The target is an SCP2 domain-containing protein from Alcaligenaceae, possibly a single domain of it: MIDIQESLAQLPERFNKKLYFVQHAKRLNTRFLLVSGDASYRIQILEGKVAAVQTGPFIMGEWDFCIRADEDTWQIFWSPAPPPGYHDVMALSKARRMSIQGNIYPFMSNLLYFKELLSTVRHPGATK

The starting binder is a 125-residue nanobody: QVQLQESGGGLVQAGGSLRLSCAASGHTFSIRVVGWFRQAPGKEREFVGAILLSNGRTSYADSVKDRFTISRDNAKNTVYLEMNNLKPEDTAVYYCAAYVAEPIEPGTYLPSEYWGQGTQVTVSS

The predicted pose of the binder on its target:
């Protein structure tokens, strides 16, 4: 089991050095919530970089979209060797274990970016 | 509940042009983004470009920028990839992908992705 709050707080250090993803998302500016059961975390993206991570609760209008799942789903997704169907957010959505609320277009139009961003919690970035 | 079929691939000489088509059928109303990808032998699948169906905005990988153009025909549920000034390194199987967001209640969606079977593009020197 990981400490979700602590792991998400390390995203600016670990994700922003993945230059391929940052460079291909220079037009991406969004704030989104990662929702784990009753806990929520707002992640701010500015020009493809993680600029801030904040712990909830939040009121309406402070984010563009939410990625929602229960905590045990996130814990399995971020485990070192997730079972088939738990390693990929689209598979979680197909199994109805994950959903998106709000303005979906930043997520859908940058899907490879968000897949890598979320997987960075599992594999704190050792690569440049 | 979305099916995609690529077409228009073939053999072309360097400097030539091709137009690929991605025809969508099924629950096409929920398609939000269509992307083009390619995979050369022995390499990982790479992003080529995408179009947002809400407003028609496009984006492209740096390697194809200014040579490739994505467009759409909503009446035919078809997205096109126009490839100009083709180079041998553009040789690959080209895939289209549809990124779908099915509503389950107001403001809440289940995203999913669907892929075509691919079409071969071969650029000879």
């Amino acid at each position: 089991m990981i400490d979700i709050q602590e792991s998400l707080a390390q995203l600016p250090e670990r994700f922003n050095k993945k230059l391929y993803f940052v460079q291909h998302a220079k037009r991406l500016n969004t704030r989104f919530l990662l929702v784990s059961g009753d806990a929520s975390y707002r992640i701010q993206i500015l020009e493809g970089k993680v600029a801030a991570v904040q712990t909830g609760p939040f009121i309406m209008g402070e984010w563009d979209f939410c990625i929602r799942a229960d905590e045990d789903t996130w814990q399995i997704f971020w485990s070192p060797a997730p079972p088939p169907g738990y390693h990929d957010v689209m598979a979680l959505s197909k199994a109805r274990r994950m959903s998106i609320q709000g303005n979906i277009y930043p997520f859908m139009s940058n899907l490879l970016y968000f897949k890598e961003l979320l997987s960075t919690v599992r594999h704190p970035g050792a690569t440049k | 509940q979305v099916q995609l079929q690529e077409s228009g691939g073939g053999l072309v000489q360097a400097g030539g042009s091709l137009r690929l088509s991605c025809a969508a059928s099924g629950h096409t109303f929920s398609i939000r983004v269509v992307g083009w990808f390619r995979q050369a032998p022995g390499k990982e699948r790479e992003f080529v470009g995408a179009i947002l169906l809400s407003n028609g905005r496009t984006s492209y990988a740096d390697s194809v920028k200014d040579r490739f153009t994505i467009s759409r025909d909503n009446a035919k549920n078809t997205v096109y990839l126009e490839m100009n000034n083709l180079k041998p390194e553009d040789t690959a199987v080209y895939y289209c992908a549809a990124y779908v967001a099915e509503p389950i209640e107001p403001g809440t969606y289940l995203p999913s992705e669907y892929w075509g079977q691919g079409t071969q593009v071969t650029v000879s020197s």

Numbering runs sequentially along each chain and follows no antibody scheme; mutations always refer to the binder. Every structure and outcome here is a computed prediction, and nothing has been measured.

The site combines a largely hydrophobic helical surface (target Met90, Ile104, Tyr105, Phe107, Met108 and Leu111) with a strand at target Ser99 to Gln101. The binder's third complementarity-determining loop, CDR3, hydrogen-bonds along that strand and rests against the helices, while CDR1 and CDR2 meet the stretch from target Ile104 to Ser109. Each mutant is built on the running best, initially the starting design, and compared with it.

The first mutant, Tyr109Trp in CDR3, ranks far worse. Binder Tyr109 makes a backbone hydrogen bond with target Ile100 and packs against target Ile104. With tryptophan there is no reliable pose, perhaps because the larger ring cannot fit while the backbones stay paired.

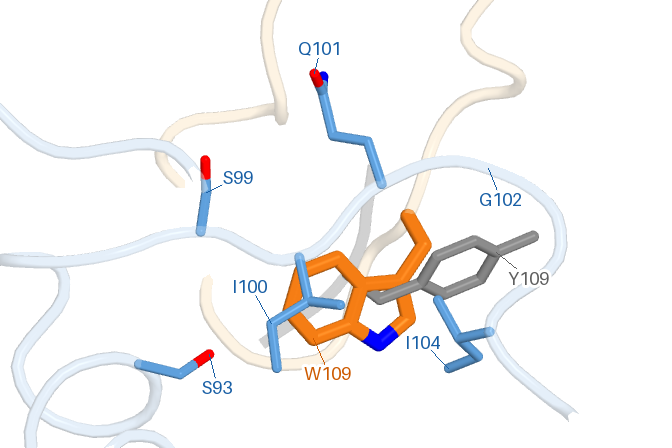
Tyr109Trp beside target Ile100, Gly102 and Ile104, with the old side chain gray, the new one orange and target residues blue. Only one of the repeated predictions is pictured each time, with dashes for its possible hydrogen bonds; some don't hold up in repeat predictions, and the text doesn't count them.

With Ala101Leu, Leu110Ile and Pro111Leu, all in CDR3, the modelled interface deteriorates. Beforehand, binder Ala101 grazes target Ile104 and Met108, binder Leu110 lies against target Arg96 and Ser99, and binder Pro111 sits in a pocket of target Met90, Ser93, Met98, Ile100, Phe107 and Met108. The mutant cannot be placed with confidence, and no single mutation can be blamed.

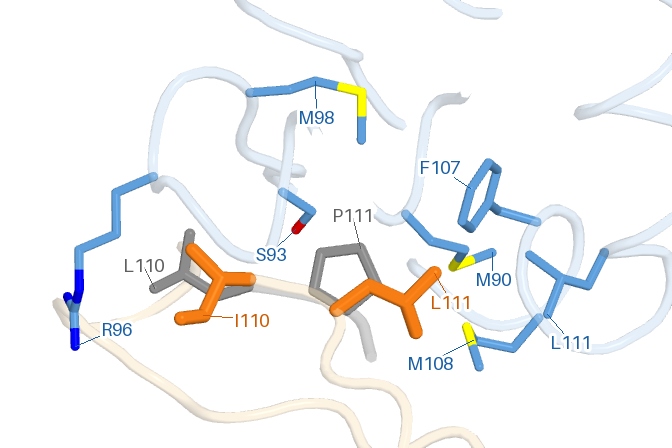
Pro111Leu and Leu110Ile near target Met90, Arg96, Phe107 and Met108.

Combining Arg32Thr in CDR1 with Ile104Phe and Leu110Asp in CDR3 gives a mutant that ranks far worse, with no dependable pose. Binder Arg32 had leaned on target Ile104 and Tyr105, whereas the binder's own Ile104 only brushed target Arg96. Lost packing at binder positions 32 and 110 is a plausible cause, even though aspartate might seem to suit the nearby target Arg96.

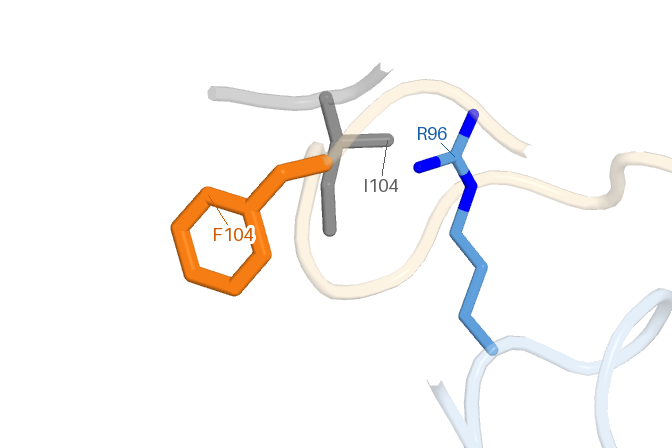
Ile104Phe, laid onto the earlier design's pose, beside target Arg96.

Arg32Tyr improves the modelled interface and becomes the running best. Tyrosine keeps the arginine's contacts with target Ile104 and Tyr105 and adds target Met108, so an aromatic ring probably suits this nonpolar patch better than a flexible, charged chain. Elsewhere, binder Val33 gives up target Met108 and binder Arg57 reaches target Arg27.

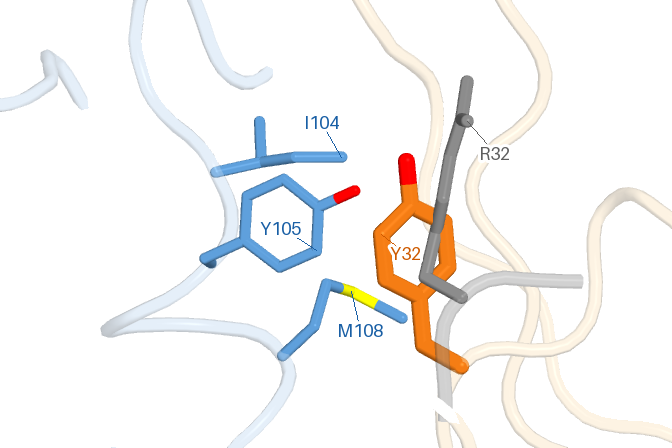
Arg32Tyr with target Ile104, Tyr105 and Met108.

The CDR3 mutant Tyr99Leu, Tyr109Ala and Pro111Ile ranks far worse. It removes binder Tyr99's ring from target Met90 and Leu111, takes another ring off target Ile104, and puts a beta-branched residue, one that forks next to the backbone, at the pocket position. Any of these could matter, and the pose is too uncertain to separate them.

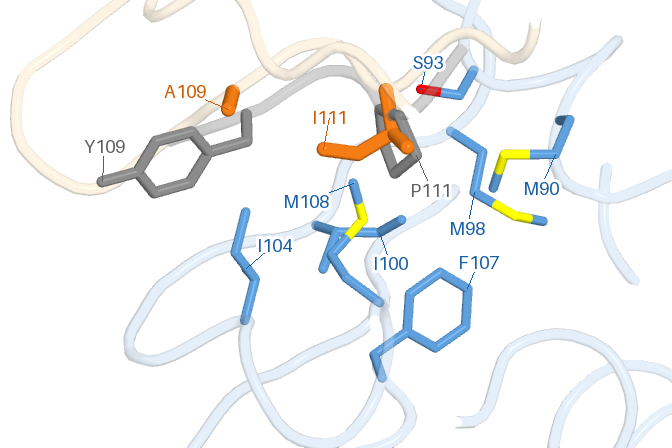
Pro111Ile and Tyr109Ala among target Met90, Ile100, Ile104 and Phe107.

After Glu113Trp in CDR3, the modelled interface deteriorates sharply. Binder Glu113 packs against target Met90 and forms a salt bridge with target Lys115, although it also lies near the like-charged target Asp88. Tryptophan yields no trustworthy pose, which suggests that losing the bridge or adding bulk outweighs any relief from repulsion.

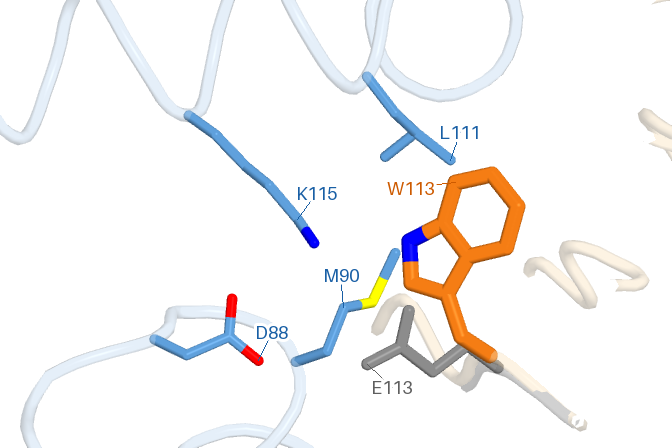
Glu113Trp, laid onto the earlier design's pose, with target Asp88, Met90, Leu111 and Lys115.

Gly107Asn, Pro111Leu and Ser112Gly in CDR3 together rank better, and all three are carried forward. Binder Asn107 keeps the backbone hydrogen bond to target Gly102 and now packs there too. Binder Leu111 occupies the pocket and retains the backbone hydrogen bond to target Ser93, exchanging packing on target Met98 for packing on that serine. Binder position 112 only skims target Met90 either way. Closer packing may explain the gain, but the credit belongs to the set.

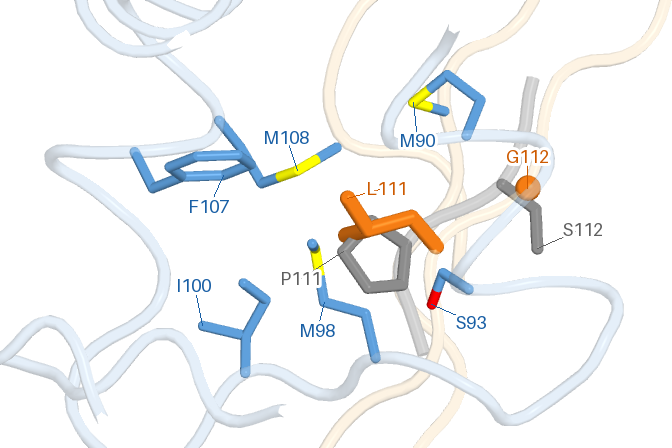
Pro111Leu and Ser112Gly with target Met90, Ser93, Ile100, Phe107 and Met108.

Pro106Asp leaves the ranking essentially unchanged and is not kept. Neither residue makes a lasting contact with the target from this CDR3 position, which fits the neutral result.

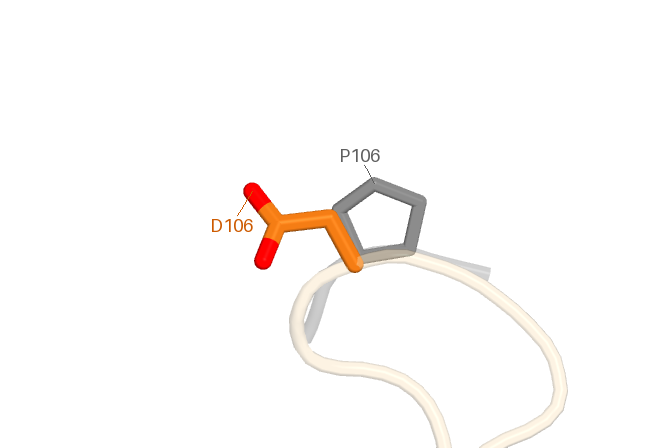
Pro106Asp, with no target residue near enough to draw.

With Phe29Ser in CDR1 and Glu105Gly in CDR3, the modelled interface improves, giving a new running best. Neither position touches the target steadily before or after, so direct contacts do not explain this. Elsewhere, binder Leu52 now packs against target Tyr105, binder Asn55 hydrogen-bonds to the same tyrosine, and binder Asp62 in the framework hydrogen-bonds to target His24. The mutations may let the loops settle differently.

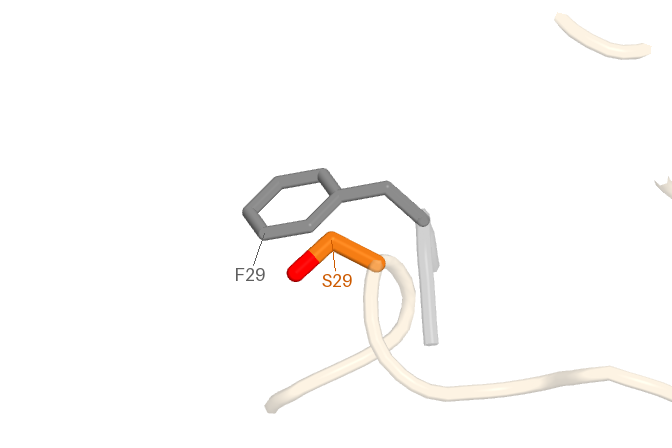
Phe29Ser, with no target residue within drawing range.

Pairing Pro106Asp with Leu110Ile produces a mutant that ranks worse. Binder Asp106 gains a hydrogen bond, involving backbone, with target Gln101, binder Ile110 still meets target Arg96 and Ser99, and binder Ala101 settles against target Met108. However, binder Leu52 loses target Tyr105 and binder Asp62 loses target His24, and these distant losses may outweigh the local gains.

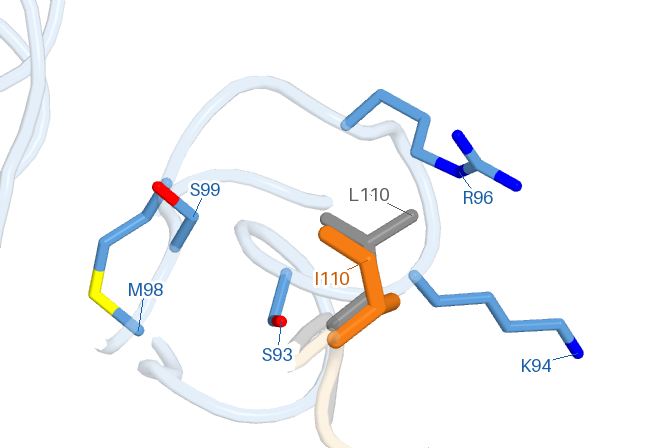
Leu110Ile beside target Ser93, Arg96 and Ser99.

Tyr32Ser, Tyr99Ser and Asn107Ser rank far worse as a group, leaving no convincing pose. The two binder tyrosines had covered target Met90, Ile104, Tyr105, Met108 and Leu111 between them, and the asparagine had rested on target Gly102. Small, polar serines probably cannot replace that packing, though their separate costs are unknown.

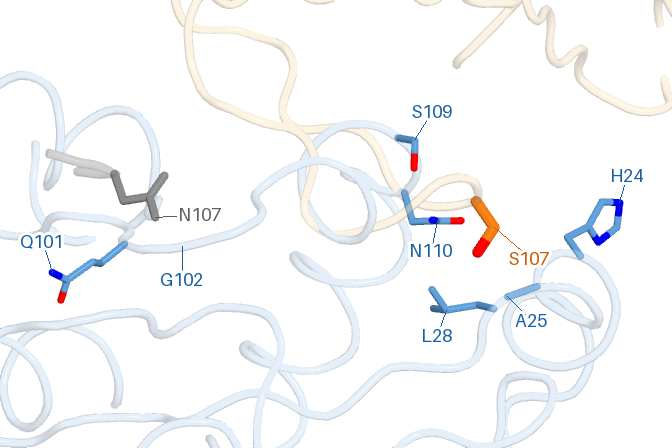
Asn107Ser, laid onto the earlier design's pose, with target residues including Gln101 and Gly102.

When Leu53Arg in CDR2 accompanies Leu110Ile, the modelled interface deteriorates. Binder position 53 goes from no stable contact to a glancing one with target Tyr105, while binder Ile110 keeps target Arg96 but loses Ser99. Binder Leu52 and Asn55 both let go of target Tyr105. New packing by binder Ser54 on that tyrosine and binder Ala101 on target Met108 apparently does not compensate.

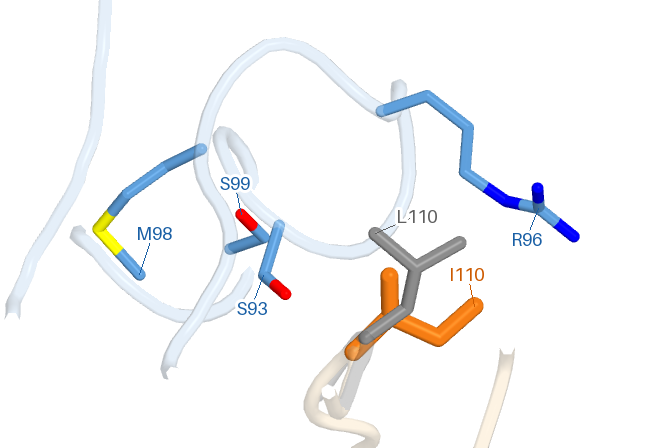
Leu110Ile with target Ser93, Arg96, Met98 and Ser99.

The mutant carrying Tyr99Trp and Leu111Phe ranks far worse. Binder Trp99 keeps target Met90 and Leu111 as partners, while binder Phe111 gains target Val89 and loses Met108. The hydrogen bond from binder Asp62 to target His24 also disappears. These modest changes do not fully explain so large a drop, though one or both larger rings may crowd the site.

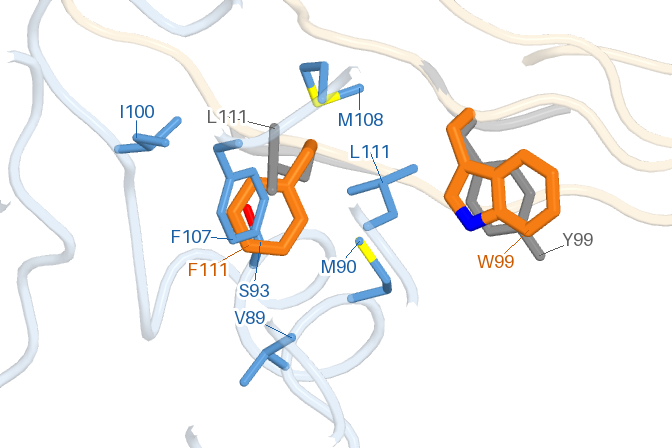
Leu111Phe and Tyr99Trp among target Val89, Met90, Phe107, Met108 and Leu111.

Pro106Asp alone, made on the current running best, ranks far worse. The aspartate only brushes target Ile100 and Gln101, much as proline brushed the latter, but the whole pose shifts. Binder Tyr32, Phe47 and Leu52 lose target Tyr105, Leu112 and Ser109 respectively, while binder Val33 and Tyr99 gain target Met108 and binder Ser59 gains target Tyr105. This mutation was neutral earlier, so proline's rigidity may matter more now that its neighbour is the flexible binder Gly105.

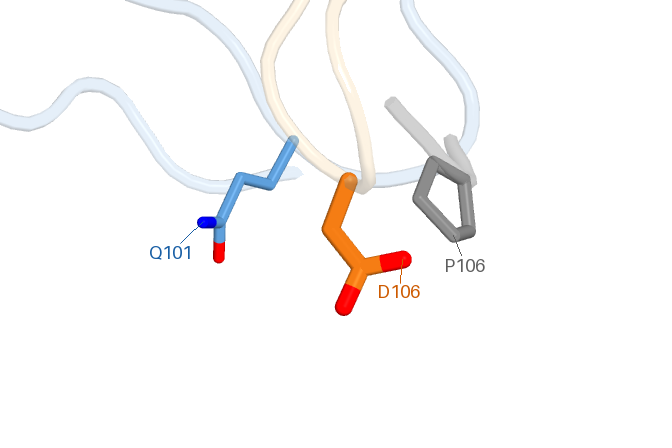
Pro106Asp beside target Gln101.

With Val100Thr and Pro106Asp in CDR3, the modelled interface deteriorates severely, and no reliable pose emerges. Binder Val100 had made only light contact with target Met108. Replacing the proline is already costly in this background, so threonine's share is unclear.

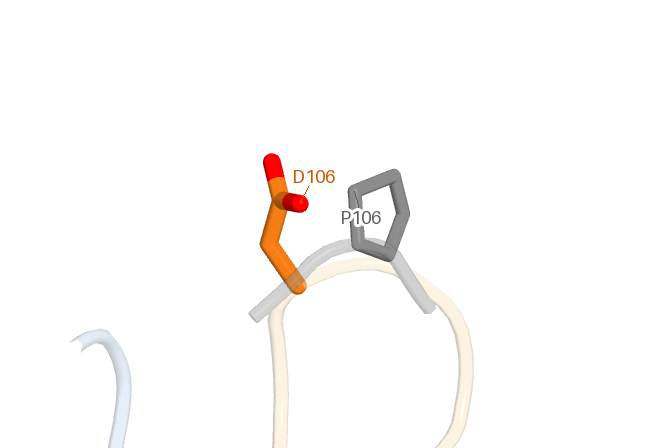
Pro106Asp, with no target residue close enough to show.

Leu110Ile by itself ranks worse. Isoleucine stays against target Arg96 but trades target Ser99 for Ser93, and binder Leu52 comes off target Tyr105. That last loss recurs in every well-defined pose containing this mutation, suggesting that branching next to the backbone subtly alters how the binder sits.

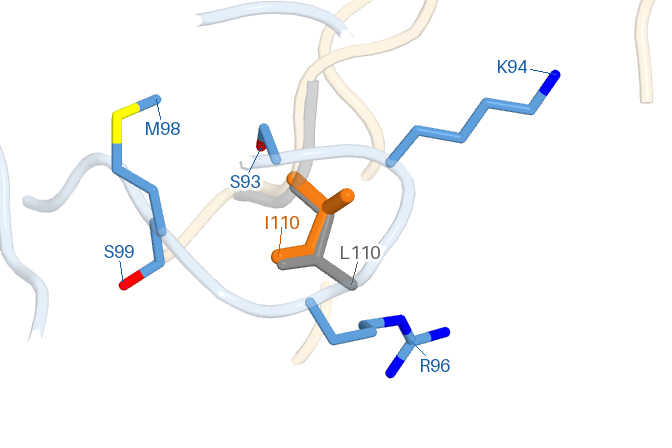
Leu110Ile near target Ser93, Lys94, Arg96 and Ser99.

Arg57Tyr in CDR2, with Val100Ile and Pro106Val in CDR3, ranks far worse and cannot be placed confidently. The original residues only graze target Tyr105, Met108 and Gln101 respectively, so their contacts explain little. Loss of the proline's restraint is again a candidate.

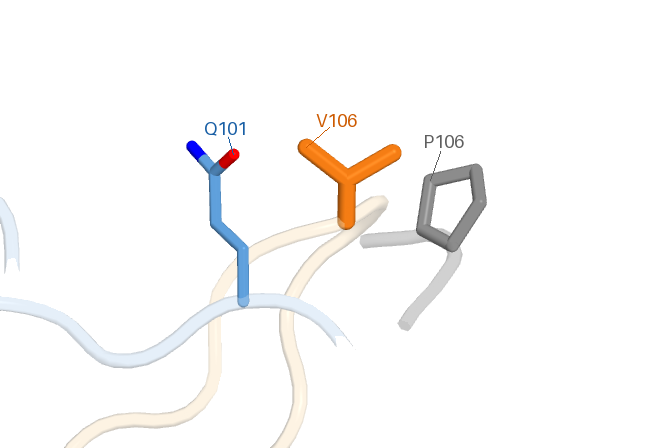
Pro106Val beside target Gln101.

Tyr109Phe with Leu110Gly makes the modelled interface deteriorate greatly. Binder Phe109 preserves the backbone bond to target Ile100 and the packing on target Ile104, but binder Gly110 abandons target Arg96 and Ser99 and scarcely reaches Ser93. Binder Leu52 and Asn55 lose target Tyr105, and binder Asp62 loses target His24. Glycine looks the likelier cause, although the missing tyrosine hydroxyl is never tested alone.

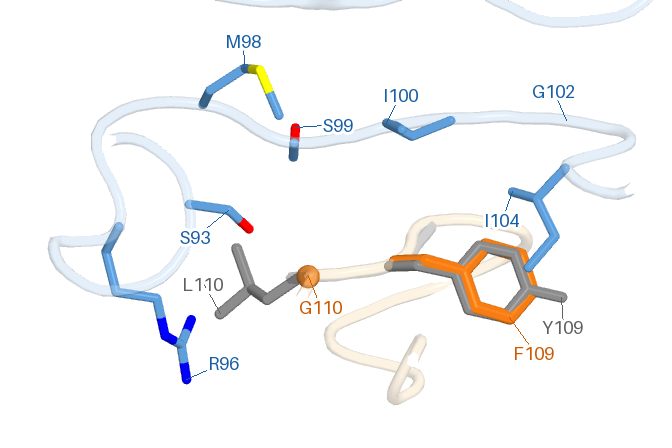
Tyr109Phe and Leu110Gly with target Arg96, Ser99, Ile100 and Ile104.

The overall best design carries Phe29Ser, Arg32Tyr, Glu105Gly, Gly107Asn, Pro111Leu and Ser112Gly. It ranks far better than the start, and its interface is predicted with confidence.

Its sequence is: QVQLQESGGGLVQAGGSLRLSCAASGHTSSIYVVGWFRQAPGKEREFVGAILLSNGRTSYADSVKDRFTISRDNAKNTVYLEMNNLKPEDTAVYYCAAYVAEPIGPNTYLLGEYWGQGTQVTVSS

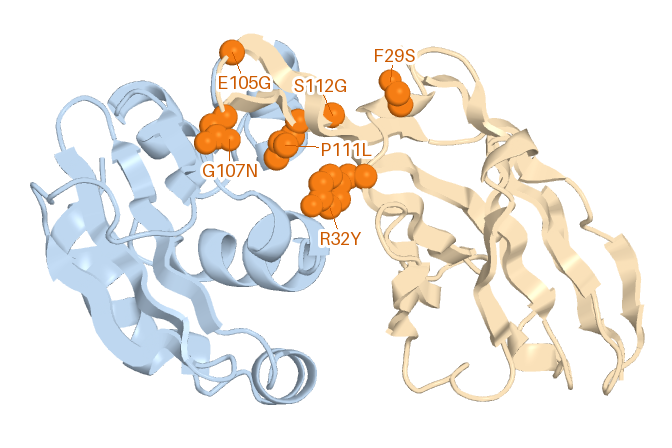
The whole final complex, with the target pale blue, the binder pale orange and side chains that differ from the start as orange spheres.

Against this target, the predictions favor a CDR3 whose backbone pairs with target Gly102 and Ile100 through binder Asn107 and Tyr109. They favor leucine at binder position 110, against target Arg96 and Ser99, and a medium-sized nonpolar side chain such as leucine at binder position 111, in the pocket. Around this core, tyrosines at binder positions 32 and 99 cover the hydrophobic helical surface, and binder Glu113 supplies a negative charge for target Lys115. Binder Leu52 and Asn55 on target Tyr105, with binder Phe47 and Asp62 on target Leu112 and His24, complete the interface. The binder's Ser29 and Gly105 are favored as a pair, with Pro106 kept beside the glycine.

The predictions argue against tryptophan at binder positions 109 and 113, isoleucine at 110, and aspartate at 106 once that pair is present. Less certainly, because the evidence comes from combined mutations, they also disfavor stripping away the interface tyrosines, enlarging binder positions 99 and 111 together, and putting glycine or aspartate in place of binder Leu110.